# Reviewing a nanobody against a Bacillaceae sterol carrier protein

Target, a sterol carrier protein from Bacillaceae: MSIHEKLTRLVEAMNSNPTHLSSLNAFYGFEIKDQEENYSVKFEQNRVELLEELIENTDCTLRLKGKHLEELIDGTLNATSAFMMGKIKVDGDLTLALKLQNILKEYRQ

Starting nanobody (VHH): QVQLQESGGGLVQPGGSLRLSCAASGSTFGIILVGWYRQPPGKQREWVATILFNGVTNYADSVKGRFAISRDNAKNTVYLQMNDLKPEDTAVYYCNAYTPRSDSWGQGTQVTVSS

In silico complex, binder last:
């Protein structure tokens, strides 16, 4: 399953049942270093929007390899440890990266 | 539960300096990181700087090079040294302590940069 497909399914699940979004209002960026892919995920007004580009006004941008993003989504990589080990570079509010991990747990298959 | 108290705000001229303090009490051993945020008049709260438990720091572009976040573990206190202050830095400043269970906010301290 591609990163795009994984993100699309995740965003669809969140919009179908926004109960676990906890009123998050934040714009996330994802720079997939080894696949020349960029994404933005906007949490706003209890809705989630996926964009296939890196927007300028992110609150938190994660720069990582595709395999590490998959591991974050699947729950096999801890965000704090990944940041400390350099697997993920974070521009912006690191607290939002940790909060995203908690939201991902609620939508994990 | 973690309780946070900010202090050190005040009125300062452009180009001046202030040091904010965020004193933590309660169950502080679970804090993973502490962040400073600010709410300018009529605007939404925005992130300023973060310090992790291991001392790693990060800054918003607007304050990089002017602000420095640090901590004193013996006092359970995080500091924000603000240098070269500008009118745009005028805001209520809040600290936030993040634990795996939740985060806690302080009450805020006003910083006003005005001629």
């Amino acid at each position: 399953m591609s990163i795009h497909e994984k993100l699309t399914r995740l965003v669809e699940a969140m919009n179908s049942n926004p109960t676990h979004l906890s009123s998050l209002n934040a714009f996330y960026g994802f720079e997939i270093k080894d696949q020349e892919e960029n994404y933005s995920v906007k949490f706003e007004q209890n809705r989630v929007e996926l964009l296939e580009e890196l927007i300028e006004n992110t609150d938190c941008t994660l720069r990582l390899k595709g395999k590490h993003l998959e591991e974050l989504i699947d729950g096999t990589l801890n965000a704090t440890s990944a940041f400390m080990m350099g697997k993920i570079k974070v521009d912006g509010d690191l607290t939002l990266a940790l909060k995203l991990q908690n939201i991902l747990k609620e939508y994990r298959q | 539960q973690v309780q946070l108290q900010e202090s050190g705000g005040g009125l300062v001229q452009p180009g001046g300096s202030l040091r904010l303090s965020c004193a933590a009490s309660g169950s502080t051993f679970g804090i993973i990181l502490v962040g400073w945020y600010r709410q300018p008049p009529g605007k939404q709260r925005e992130w300023v700087a973060t310090i992790l438990f291991n001392g790693v720091t990060n800054y918003a572009d607007s304050v990089k090079g002017r602000f420095a976040i640090s901590r004193d573990n013996a006092k359970n206190t995080v500091y924000l040294q603000m240098n070269d202050l500008k009118p745009e830095d005028t805001a209520v400043y809040y600290c936030n302590a993040y634990t795996p269970r939740s985060d806690s906010w302080g009450q805020g301290t006003q910083v006003t940069v005005s001629s």

The site is mostly helical. Target helices supply Thr80, Phe83, Met84, Leu94, Thr95, Leu98, Lys99, Asn102 and Lys105, while Val90 lies in a strand and Gly92 and Asp93 in a loop. Numbering is sequential along each chain and follows no antibody scheme.

At the start, the binder's CDR1 meets target Leu94 and Thr95, and its CDR2 covers Phe83, Met84, Gly92 and Leu94. CDR3 lies along target Thr95, Leu98, Lys99 and Asn102. From the binder's framework, Tyr37 hydrogen-bonds to target Asp93, and Trp47 rests against target Gly92 and Asp93.

Structures and binding outcomes alike are predictions from a modelled interface, not measurements.

## Round 1: Leu52 to Val and Tyr98 to Trp

Changing Leu52 to Val in CDR2 and Tyr98 to Trp in CDR3 is predicted to weaken binding, so the starting design remains the running best. Valine gives up leucine's contacts with target Phe83 and Leu94 and meets Met84 instead. Tryptophan still covers target Thr95 and Leu98 but loses the Lys99 contact and the hydrogen bond to Asn102. Either change could be responsible.

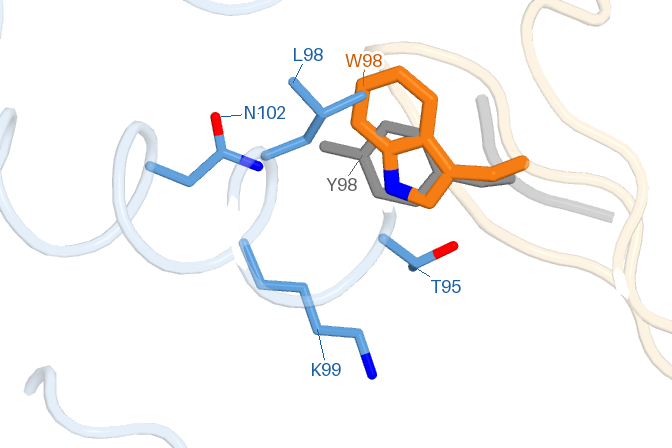
Binder Tyr98 to Trp, with the old side chain in gray, the new one in orange, and target Thr95, Leu98, Lys99 and Asn102 in blue. In every panel, a dashed line is a polar contact in that particular model; the text counts only contacts that most of the models share.

## Round 2: Leu33 to Val

In CDR1, Leu33 to Val leaves predicted binding about the same and is not kept. The shorter side chain holds target Thr95 but no longer reaches Leu94, and binder Leu52 also loses touch with that residue. This design appears to tolerate the thinner packing.

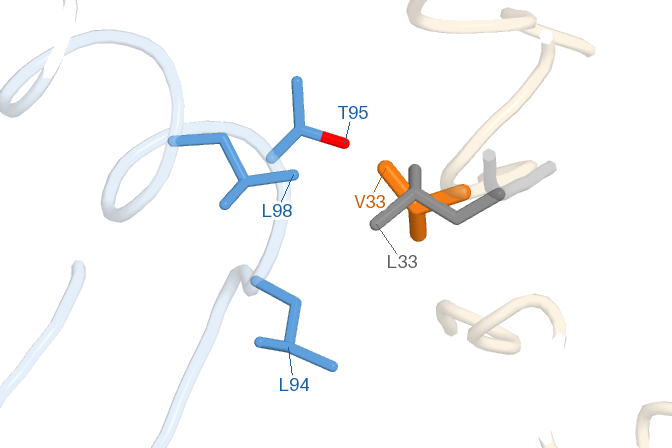
Binder Leu33 to Val beside target Leu94, Thr95 and Leu98.

## Round 3: Leu33 to Phe and Thr50 to Asn

Pairing Leu33 to Phe with Thr50 to Asn in CDR2 is predicted to impair binding severely, and both are dropped. In the running best, Leu33 sits against target Leu94 and Thr95, while Thr50 grazes target Asp93 and Leu94. The variant cannot be placed reliably, so its contacts are unknown. Crowding near target Leu94 is plausible, but neither change is tested alone.

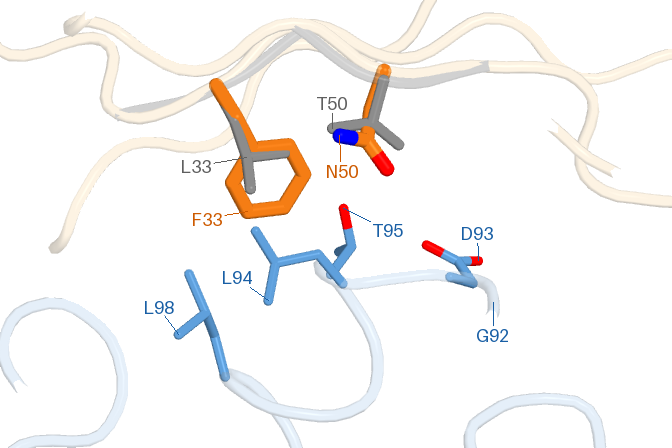
Binder Leu33 to Phe and Thr50 to Asn, overlaid on the earlier pose, with target Gly92, Asp93, Leu94, Thr95 and Leu98.

## Round 4: Leu52 to Arg and Val56 to Asn

Two CDR2 changes, Leu52 to Arg and Val56 to Asn, are predicted to weaken binding greatly and are discarded. Both original side chains lie against target Phe83, and the leucine also reaches target Leu94. No dependable pose emerges for the variant. A likely cause is that charged and polar groups must shed water to cover this greasy patch, gaining little in return.

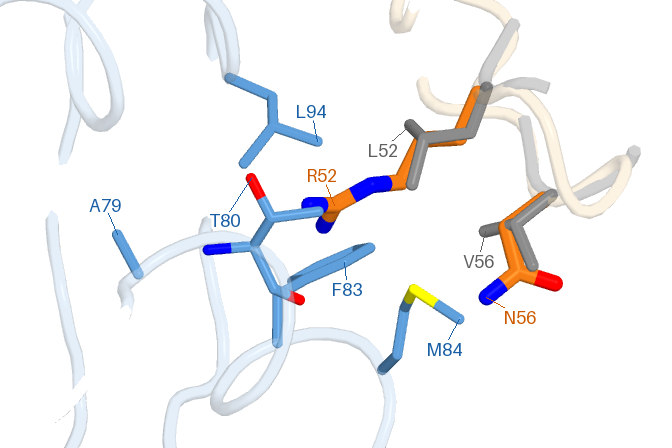
Binder Leu52 to Arg and Val56 to Asn, overlaid on the earlier pose, with target Ala79, Thr80, Phe83, Met84 and Leu94.

## Round 5: Phe53 to Tyr

Predicted binding hardly moves with Phe53 to Tyr in CDR2, so the running best stands. Phenylalanine rests on target Met84, whereas tyrosine only brushes Thr80 and Met84. Loosening this contact at no clear cost suggests that the ring contributes little.

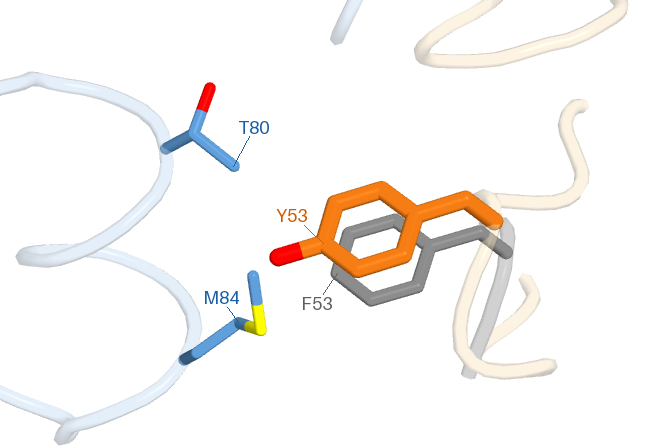
Binder Phe53 to Tyr near target Thr80 and Met84.

## Round 6: Thr50 to Ser

Thr50 to Ser is predicted to make little difference to binding and is not adopted. Serine keeps the hydroxyl and the faint contact with target Asp93, but neither it nor binder Leu52 now touches target Leu94. Threonine's methyl group seems dispensable.

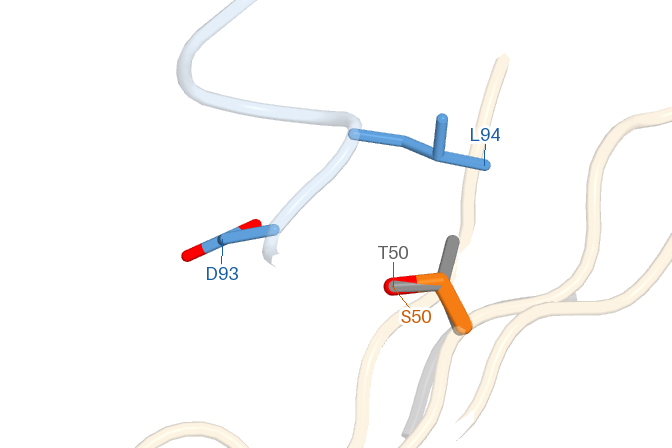
Binder Thr50 to Ser near target Asp93 and Leu94.

## Round 7: Thr50 to Leu

At the same position, Thr50 to Leu is predicted to weaken binding sharply, and threonine stays. Leucine presses against target Leu94 where threonine only skims Asp93 and Leu94, so the contacts alone do not explain the loss. Since serine is tolerated, this spot may need a small or polar side chain beside the target's aspartate.

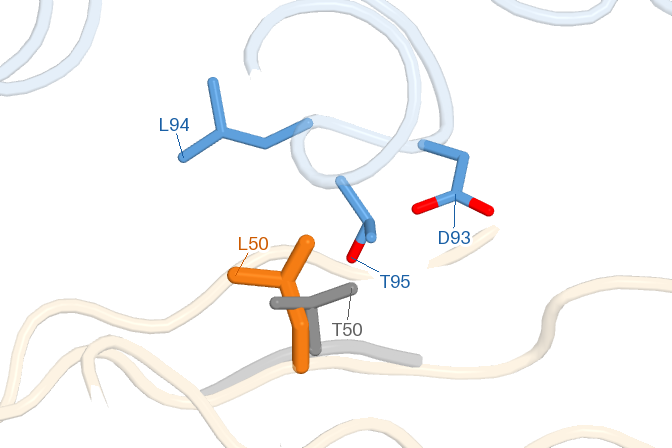
Binder Thr50 to Leu with target Asp93, Leu94 and Thr95.

## Round 8: Pro100 to Asp

In CDR3, Pro100 to Asp is predicted to strengthen binding and gives a new running best. Proline scarcely reaches target Asn102, while aspartate hydrogen-bonds to it through the binder's backbone. Proline restricts backbone shape and has no amide hydrogen, so its removal may matter more than the added charge.

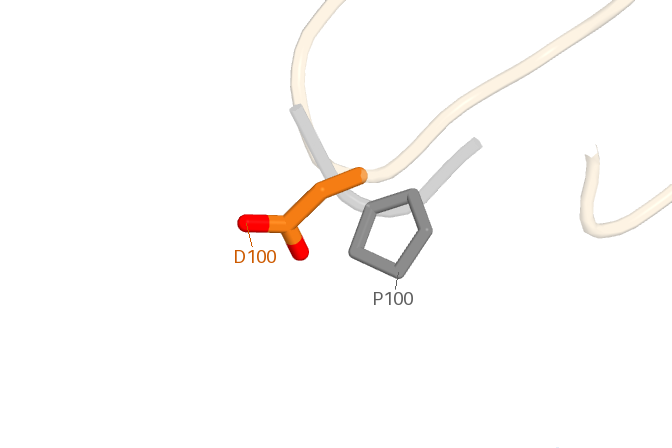
Binder Pro100 to Asp, with no target residue close enough to be drawn.

## Round 9: Leu52 to Lys

Leu52 to Lys is predicted to impair binding heavily and is rejected. Leucine covers target Phe83 and Leu94, and with lysine the complex has no reliable arrangement. Unlike round 4, this round isolates position 52, supporting the inference that a charge is poorly suited to that hydrophobic surface.

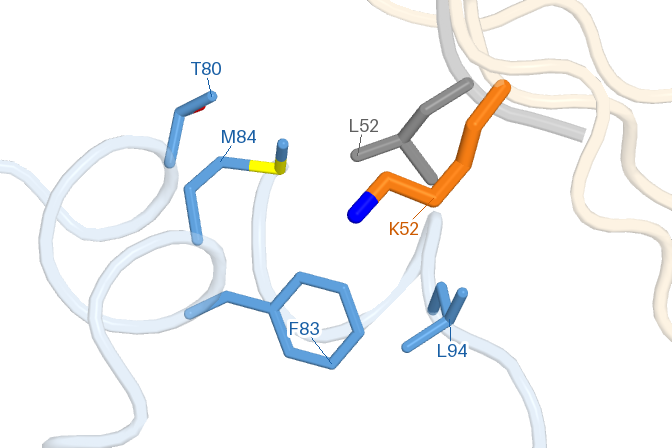
Binder Leu52 to Lys, overlaid on the earlier pose, with target Thr80, Phe83, Met84 and Leu94.

## Round 10: Phe53 to Pro and Val56 to Met

Together, Phe53 to Pro and Val56 to Met are predicted to improve binding, and both join Asp100 in the running best. Proline makes no lasting contact, giving up target Met84, but methionine spans Phe83 and Met84 where valine meets only Phe83. Binder Leu52 also gains target Met84, and binder Asn58 adds a hydrogen bond to the backbone of target Val90. CDR2 may be settling more closely, though the credit cannot be divided between the changes.

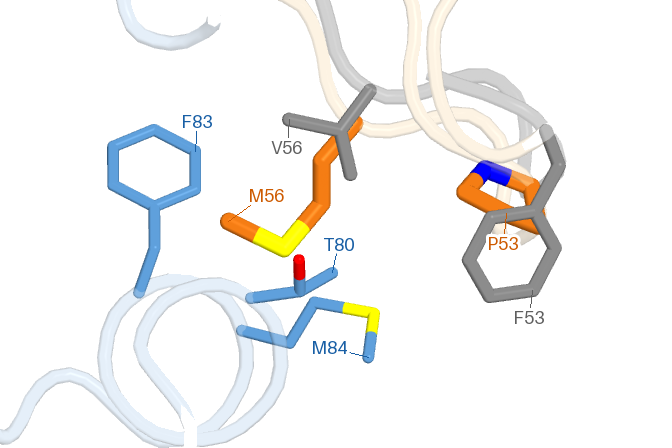
Binder Val56 to Met and Phe53 to Pro with target Thr80, Phe83 and Met84.

## Round 11: Asp103 to Glu

Lengthening CDR3's Asp103 to Glu has no clear effect on predicted binding, so aspartate remains. Both form a salt bridge with target Lys99, and glutamate also lies against that lysine. The extra packing appears to add little to the charge pair.

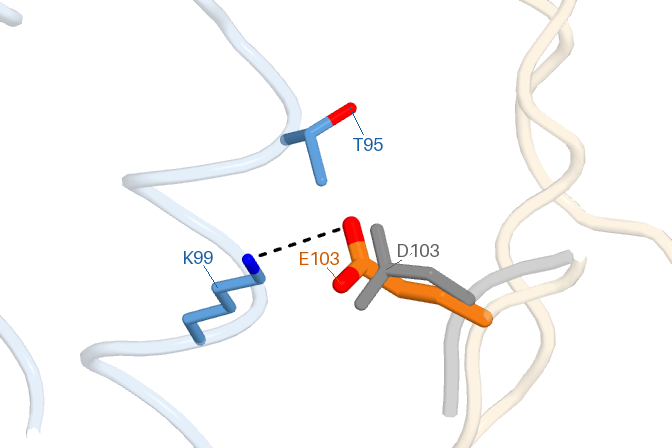
Binder Asp103 to Glu beside target Thr95 and Lys99.

## Round 12: Asn58 to His

Asn58 to His, in CDR2, is predicted to strengthen binding and is carried forward. Histidine preserves the hydrogen bonds to the backbone of target Val90 and Gly92 and adds packing against Phe83. Its ring probably suits this boundary because it offers polar nitrogens to the backbone and a flat surface to the aromatic neighbour.

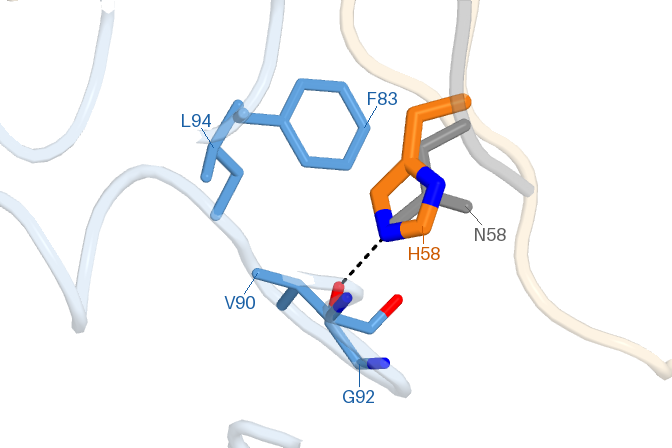
Binder Asn58 to His with target Phe83, Val90, Gly92 and Leu94.

## Round 13: Leu33 to Lys

Changing Leu33 to Lys is predicted to weaken binding drastically, and leucine is retained. By now it contacts target Leu98 as well as Leu94 and Thr95. The lysine variant yields no trustworthy pose, plausibly because it would bury a charge between the target's leucines.

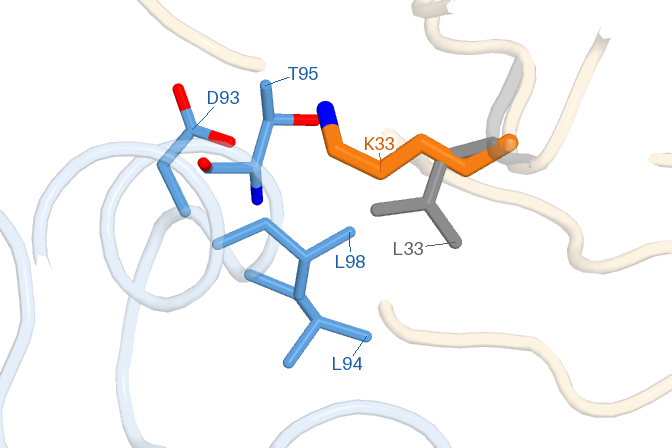
Binder Leu33 to Lys, overlaid on the earlier pose, with target Asp93, Leu94, Thr95 and Leu98.

## Round 14: Asp100 to Arg

With Asp100 to Arg, predicted binding is essentially unchanged, and the running best keeps aspartate. The backbone hydrogen bond to target Asn102 survives, and binder Pro53 picks up target Thr80. Tolerance of opposite charges supports the idea that the gain in round 8 comes from the backbone.

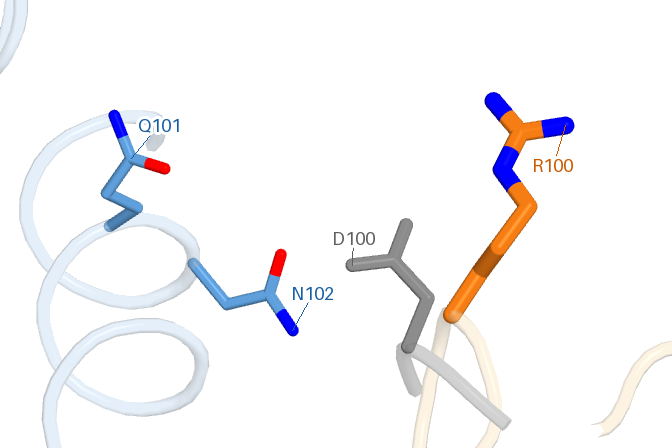
Binder Asp100 to Arg near target Gln101 and Asn102.

## Round 15: Tyr98 to Met

Binder Tyr98 to Met is predicted to be roughly neutral for binding and is not taken up. Methionine keeps the packing against target Thr95, Leu98 and Lys99 but lacks the hydrogen bond to Asn102. Meanwhile, binder Ile32 gains contact with target Leu98. Either the bond is worth little or the new packing offsets its loss.

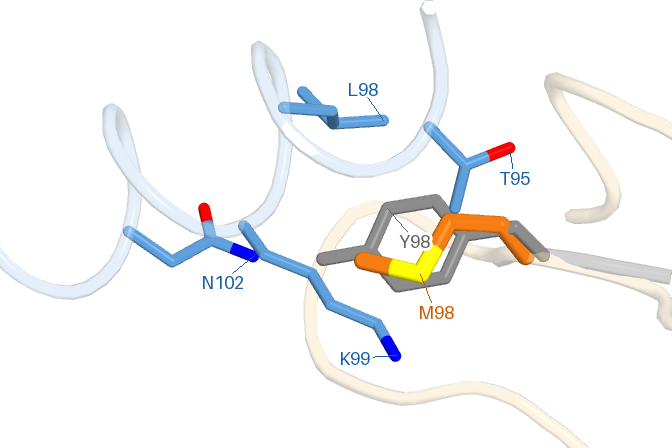
Binder Tyr98 to Met with target Thr95, Leu98, Lys99 and Asn102.

## Round 16: Ile32 to Val

Trimming Ile32 to Val in CDR1 leaves predicted binding about level, and isoleucine stays. Both side chains only graze target Thr80 and Leu98, so there is apparently little contact to lose.

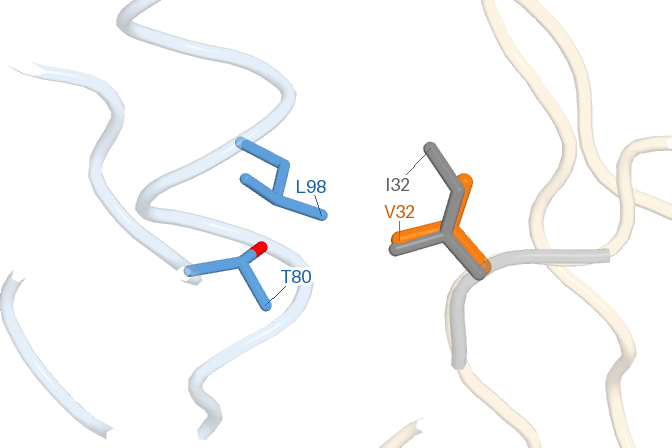
Binder Ile32 to Val near target Thr80 and Leu98.

## Round 17: Leu52 to Gln and Met56 to Ile

The combination of Leu52 to Gln and Met56 to Ile is predicted to impair binding greatly and is set aside. Glutamine still meets target Phe83 and Leu94 but loses Met84, while isoleucine holds neither of methionine's contacts with Phe83 and Met84. Binder His58 also loses its hydrogen bonds to target Val90 and Gly92. The disruption seems to spread along CDR2, and neither change can be blamed alone.

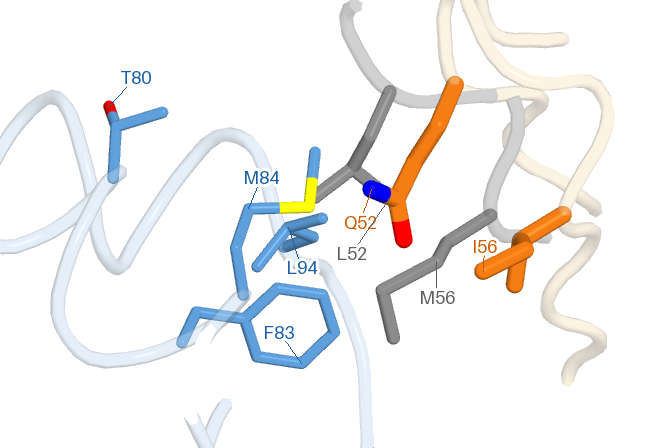
Binder Leu52 to Gln and Met56 to Ile with target Thr80, Phe83, Met84 and Leu94.

## Round 18: Met56 to Trp and Arg101 to Leu

Met56 to Trp, made alongside Arg101 to Leu in CDR3, is predicted to weaken binding, so neither is kept. Tryptophan retains target Met84 but loses Phe83. Leucine removes a positive charge from near target Lys105 and makes no steady contact itself. Lost packing may outweigh any relief of repulsion, although the two effects are not separated.

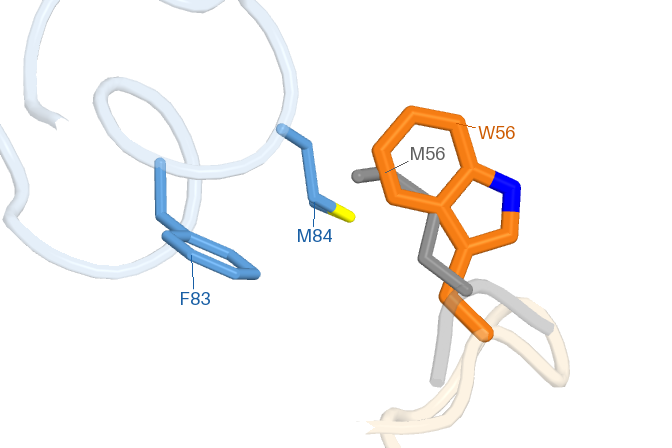
Binder Met56 to Trp beside target Phe83 and Met84.

## Round 19: Leu33 to Val

Repeated on the current running best, Leu33 to Val is predicted to impair binding and is dropped. Valine keeps target Thr95 and Leu98 but again misses Leu94. The same loss is tolerated in round 2, and the contacts do not explain the difference. A neutral result evidently need not hold once other positions change.

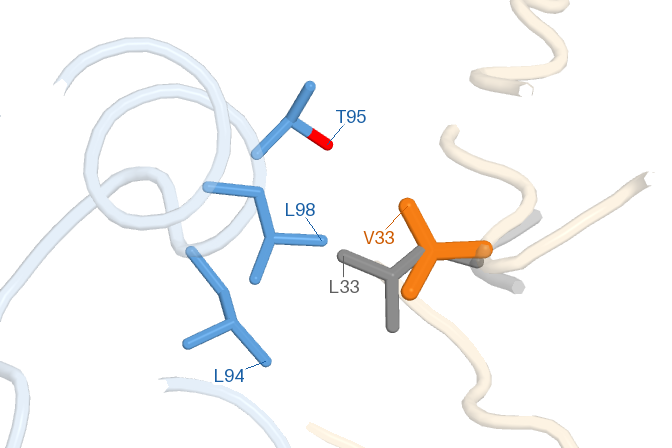
Binder Leu33 to Val with target Leu94, Thr95 and Leu98.

## The overall best design

The best design carries Phe53 to Pro, Val56 to Met, Asn58 to His and Pro100 to Asp. It is predicted to bind far more strongly than the starting nanobody, and its interface is modelled with confidence.

Final sequence: QVQLQESGGGLVQPGGSLRLSCAASGSTFGIILVGWYRQPPGKQREWVATILPNGMTHYADSVKGRFAISRDNAKNTVYLQMNDLKPEDTAVYYCNAYTDRSDSWGQGTQVTVSS

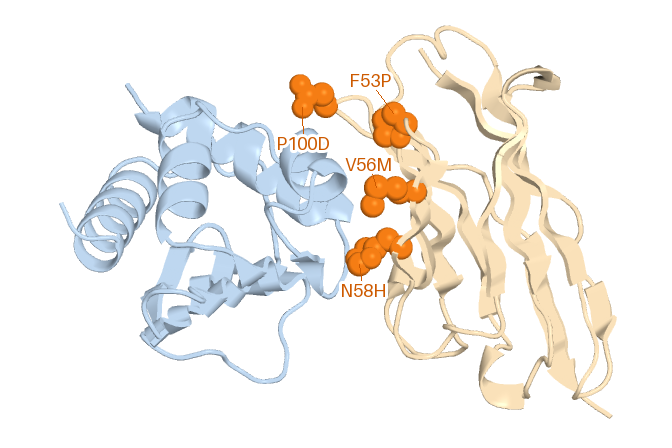
The whole final complex, with the target in pale blue, the binder in pale orange and the side chains that differ from the start as orange spheres.

## What this target wants from a binder

The predictions favor medium-sized hydrophobic side chains over target Phe83, Met84 and Leu94. Binder Leu33 and Leu52 carry this core, joined by Met56, whose benefit is seen only together with Pro53. Beside them, they favor His58, which both touches target Phe83 and hydrogen-bonds to the target backbone, and a small threonine or serine at binder position 50. Framework Tyr37 and Trp47 hold the target's Gly92 and Asp93 loop but are never varied.

In CDR3, the predictions favor a backbone at position 100 that can hydrogen-bond to target Asn102, with either charge tolerated. Tyrosine or methionine serves at binder position 98, and either acidic residue at 103 pairs with target Lys99.

They argue against lysine at binder positions 33 and 52, leucine at 50, and valine at 33 in the improved design. Phenylalanine at 33, asparagine at 50, valine, arginine or glutamine at 52, and asparagine, isoleucine or tryptophan at 56 also look risky, though that evidence comes only from paired changes.